The starting design is a 121-residue nanobody modelled against a THIF-type NAD/FAD binding fold domain-containing protein from Petrosaviidae. All structures and changes in binding here come from computation, and none has been measured.

Target: MGGGGGAEEELTAQETALYDRQIRVWGVDAQKRLSKAHVLVCGMNGTTTEFCKNIVLAGVGSLSLMDDHLVTEDDLNANFLIPHDESIYGGRSRAEVCCESLKDFNPMVRVAVEKGEPSLVFFIGLGVRIRST

Starting design: QVQLQESGGGLVQAGGSLRLSCAASGRTFILPTMGWYRQAPGKERELVATIRRSGIKNYADSVRGRFTIARDNAKNTVYLQMNSLNPEDTAVYYCNAQDPGGLFLPAEDYWGQGTQVTVSS

Residues are numbered sequentially along each chain, without antibody numbering. In CDR1, I30 rests on target L18 and P107, P32 rests on target D104 and F105, and R27 lies near the like-charged target R21. In CDR2, R52 hydrogen-bonds to target S101, R53 and S54 meet target D104, and I56 touches target I88. In CDR3, D99 forms a salt bridge with target R21, while P100, L103, F104 and L105 cover a largely helical surface that includes target Q22, W26 and L57. Each variant is built on, and compared with, the best so far: the working design.

Should I prioritize R52F with D99E?

Result: No; predicted binding falls sharply. Phenylalanine cannot make R52's hydrogen bond to target S101, and glutamate lengthens the side chain that paired with target R21. The variant has no reliable pose, and either mutation could be responsible.

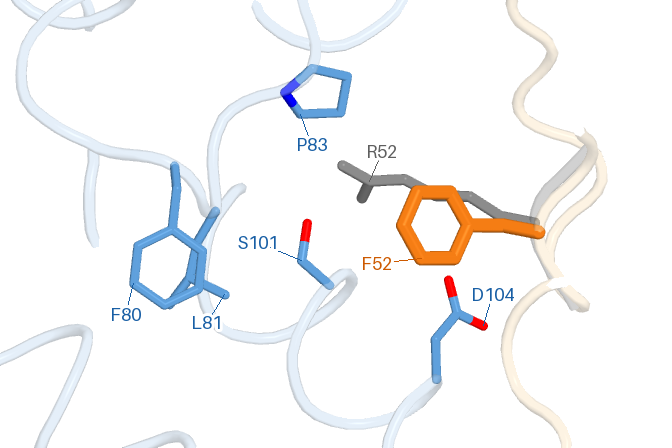
R52F near target S101 and D104, with the old side chain gray, the new one orange and target residues blue. Each close-up shows one of several predicted models, with close polar atoms joined by dashes; a bond that most other predictions lack is treated as absent in the text.

Is I30R a gain, a loss or neutral?

Result: Neutral, as predicted. Arginine keeps the contact with target L18, plausibly through its hydrocarbon stem, but loses target P107. Binder F29 now meets target Q14, and binder R27 is no longer near target R21, which may compensate.

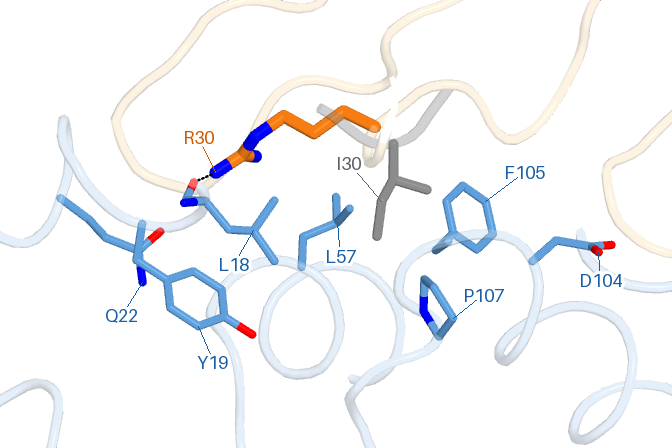
I30R with target L18 and P107.

Would you keep or drop R27D with L105P?

Result: Drop it; modelled binding suffers. R27D removes a positive charge near target R21, which looks helpful, but L105P replaces a leucine lying against target R21 and Q22 and constrains the backbone. With no dependable pose, the cause stays open.

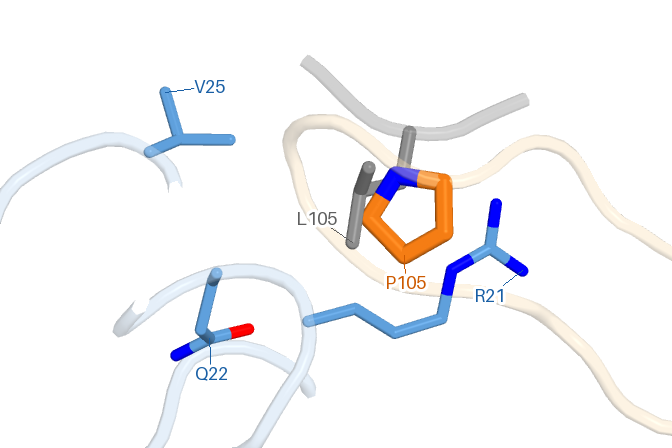
L105P with target R21, Q22 and V25.

Is F29G with I56T worth making?

Result: Probably not; binding is predicted to fall. F29 only grazed target L18, while I56 gave target I88 a hydrophobic partner. A floppier CDR1 or the more polar threonine could hurt, but no convincing pose emerges to show which.

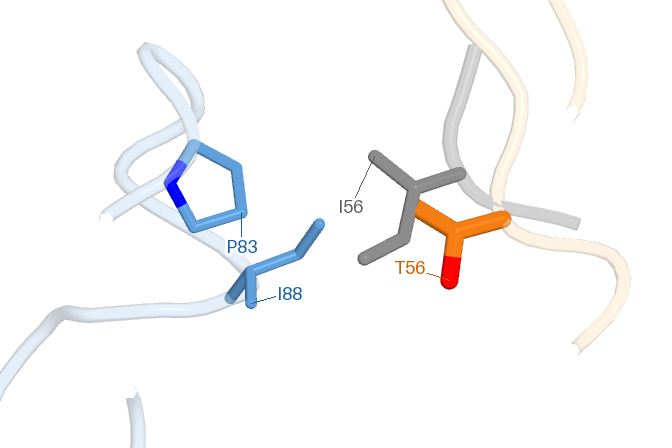
I56T with target P83 and I88.

Should I expect D99N with L105D to leave binding intact or change it?

Result: Change it for the better, by prediction. N99 gives up the salt bridge to target R21 and makes no consistent contact. D105 takes over that bridge while still lying against the arginine, and binder F104 gains contact with target Q22. Position 105 may be the better place for the charge, though neither mutation is tested alone. Both enter the working design.

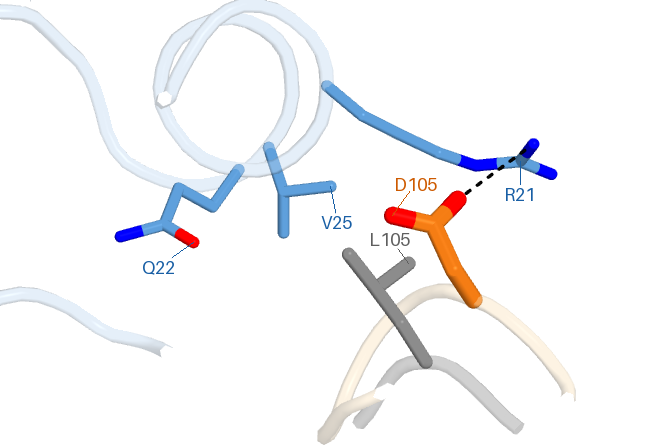
L105D with target R21, Q22 and V25.

Does T28K with R52N deserve priority?

Result: No; a large drop in binding is predicted. T28 only brushed target A17 and L18, whereas R52 here both hydrogen-bonds to target S101 and forms a salt bridge with target D104. Short, neutral asparagine is the likelier culprit, though there is no reliable pose to inspect.

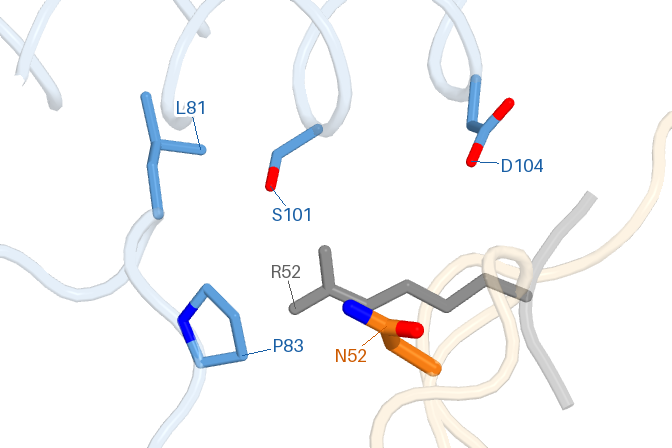
R52N with target S101 and D104.

How would you label R52T with R53V: gain, loss or neutral?

Result: A large predicted loss. Both arginines lay against target D104, and their short replacements offer that acid no positive charge. This may explain why the variant finds no clear pose.

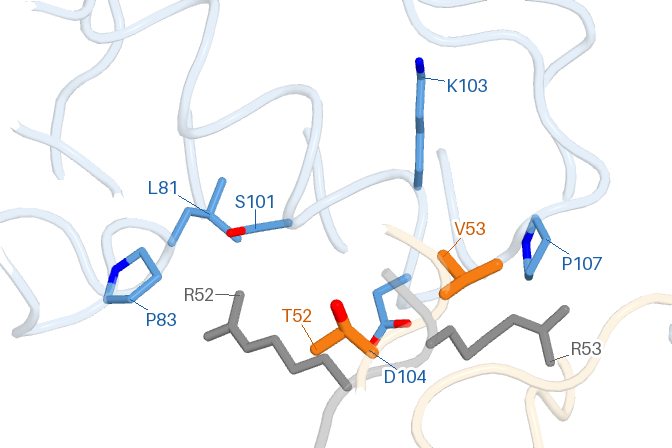
R52T and R53V with target S101, K103 and D104.

Should I keep or drop L103P?

Result: Keep it; predicted binding improves. In the working design, leucine touches only target N54, while proline nestles against target Q22, W26 and A58. Its compact ring probably fits this patch better and may steady CDR3. L103P is carried forward.

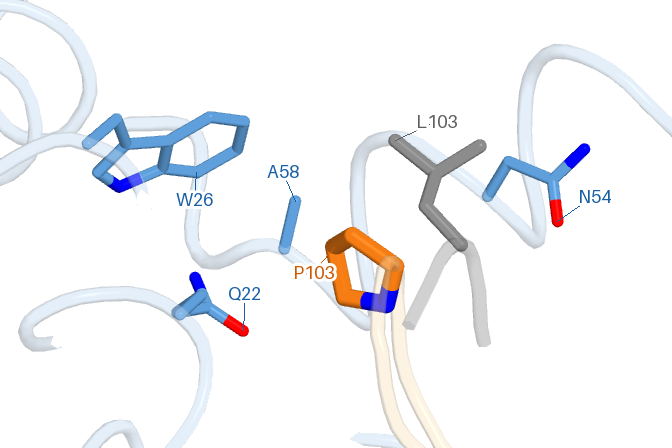
L103P with target Q22, W26, N54 and A58.

What about F29V with I30F, is it worth trying?

Result: Not for binding; little change is expected. Neither residue at position 29 makes a lasting contact. F30 retains target L18 and P107 and trades target N106 for M108, apparently an even exchange.

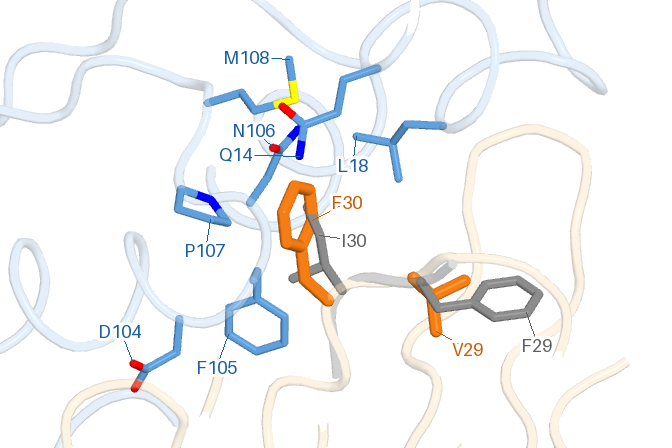
I30F and F29V with target L18, N106, P107 and M108.

Would R52L with P103S preserve binding or alter it?

Result: Alter it, much for the worse in the model. Leucine cannot hydrogen-bond to target S101, and serine removes the ring that sat against target Q22, W26 and A58. No trustworthy pose remains, and both mutations may contribute.

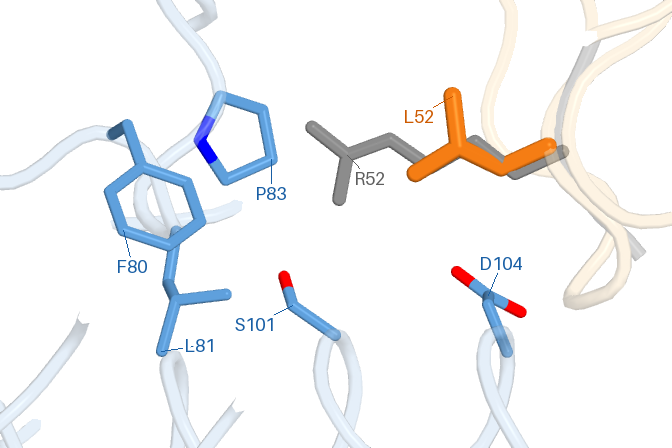
R52L laid onto the earlier design's pose, with target S101 and D104.

Should T28P with R52K be a priority?

Result: No particular reason; predicted binding is about unchanged. Proline adds a contact with target A17, while lysine loses the bond to target S101 and only skims target D104. Unlike the neutral replacements at 52, lysine comes without a collapse, suggesting that positive charge matters, although T28P could be masking a cost.

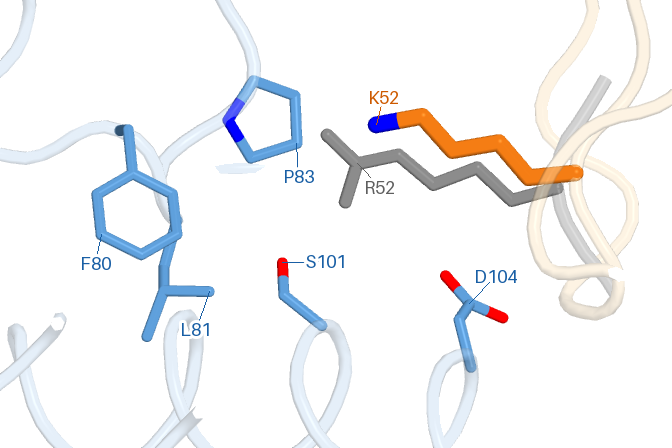
R52K with target S101 and D104.

Does T28P with F29V count as a gain, a loss or neutral?

Result: A predicted gain. Neither original residue held a steady contact; now P28 rests on target A17 and V29 grazes target L18. Proline may also stiffen CDR1. Each mutation has appeared in a neutral pair, so the credit belongs to the combination, which joins the working design.

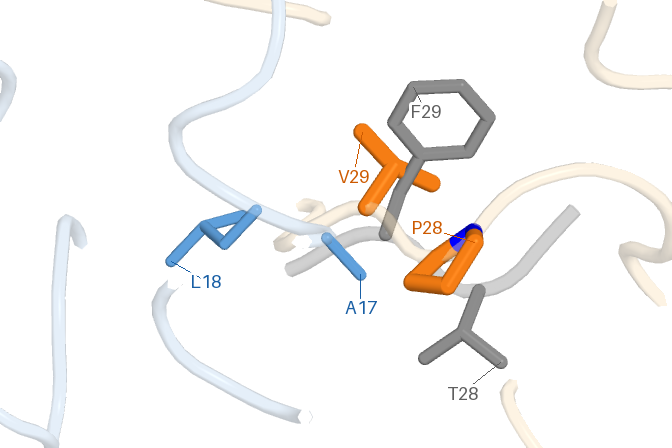
T28P and F29V with target A17 and L18.

Would you keep P100G with D105E, or drop it?

Result: Either way; computed binding hardly shifts. Glycine reduces proline's packing on target L57 and F105 to a light touch, and glutamate preserves the salt bridge to target R21. Either acid seems able to serve. The working design stays as it is.

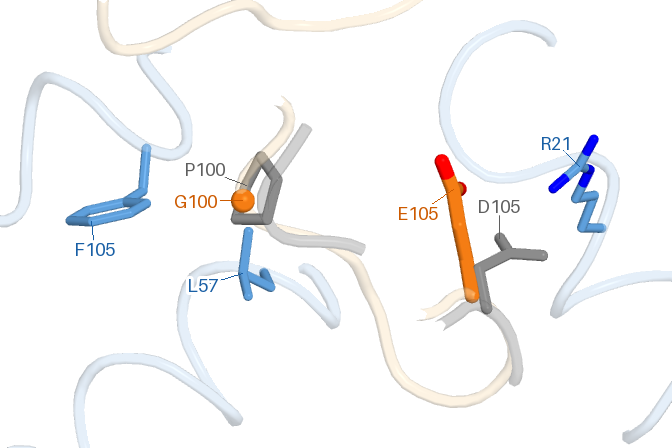
P100G and D105E with target R21, L57 and F105.

Is I30F with T33S worthwhile?

Result: Not for binding, which is expected to stay similar. F30 adds target N106 and M108 to L18 and P107, position 33 still has no steady contact, and binder R52 regains its salt bridge with target D104. The contacts do not explain the lack of benefit.

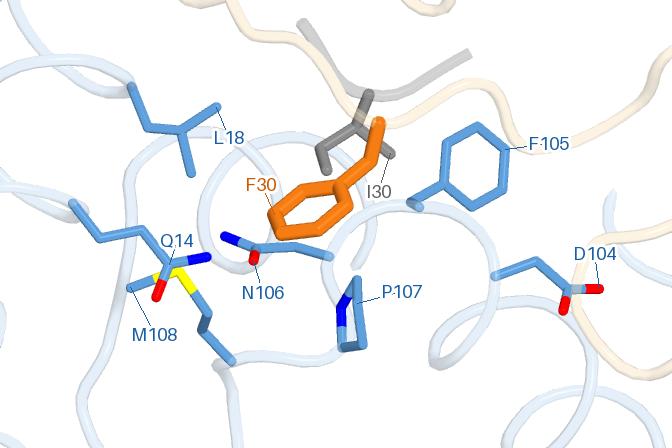
I30F with target L18, N106, P107 and M108.

Should I expect I30F alone to change binding?

Result: No, it is predicted to leave binding intact. The larger ring again reaches target N106 and M108 while holding target L18 and P107, so broader contact here need not be better. I30 stays.

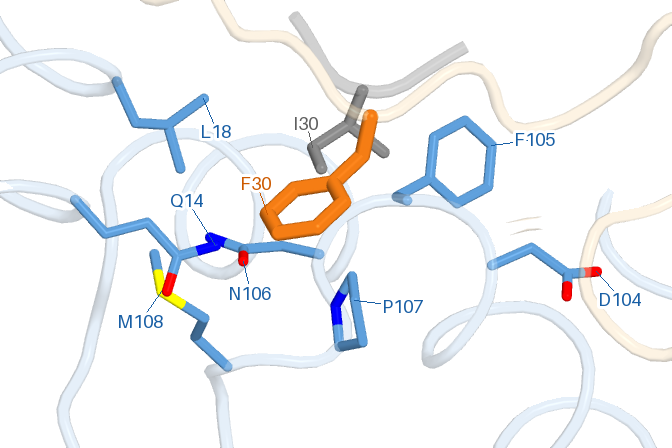
I30F with target Q14, L18, P107 and M108.

The best design overall carries T28P, F29V, D99N, L103P and L105D. It is predicted to bind far better than the start, with moderate confidence in its modelled interface.

Final design: QVQLQESGGGLVQAGGSLRLSCAASGRPVILPTMGWYRQAPGKERELVATIRRSGIKNYADSVRGRFTIARDNAKNTVYLQMNSLNPEDTAVYYCNAQNPGGPFDPAEDYWGQGTQVTVSS

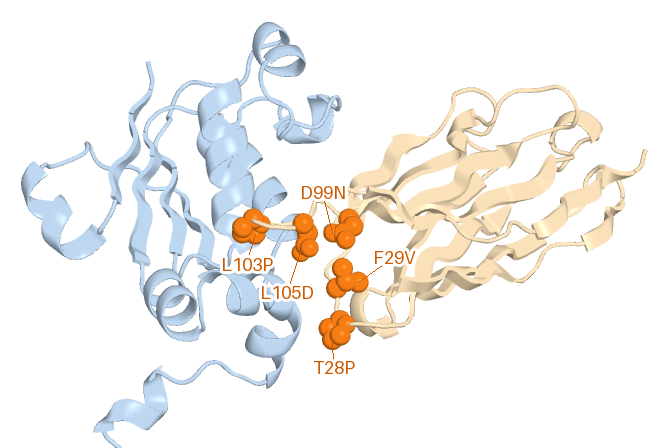
The final complex, with the target pale blue, the binder pale orange and the side chains changed from the start as orange spheres.

The predictions favor a binder that meets two target charges: an acid at binder 105 for target R21, alongside N99, and a long, positive side chain at binder 52 near target S101 and D104, supported by binder R53 and S54. They also favor compact nonpolar packing, with proline at 103 against target Q22, W26 and A58, binder F104 beside it, and the P28 and V29 pair by target A17 and L18. Position 30 tolerates isoleucine, phenylalanine or arginine, with no predicted reward for extra bulk. The main thing to avoid is an uncharged residue at 52, present in every variant with a large predicted loss, though always with a second mutation. The pairs R27D with L105P and F29G with I56T are also disfavored.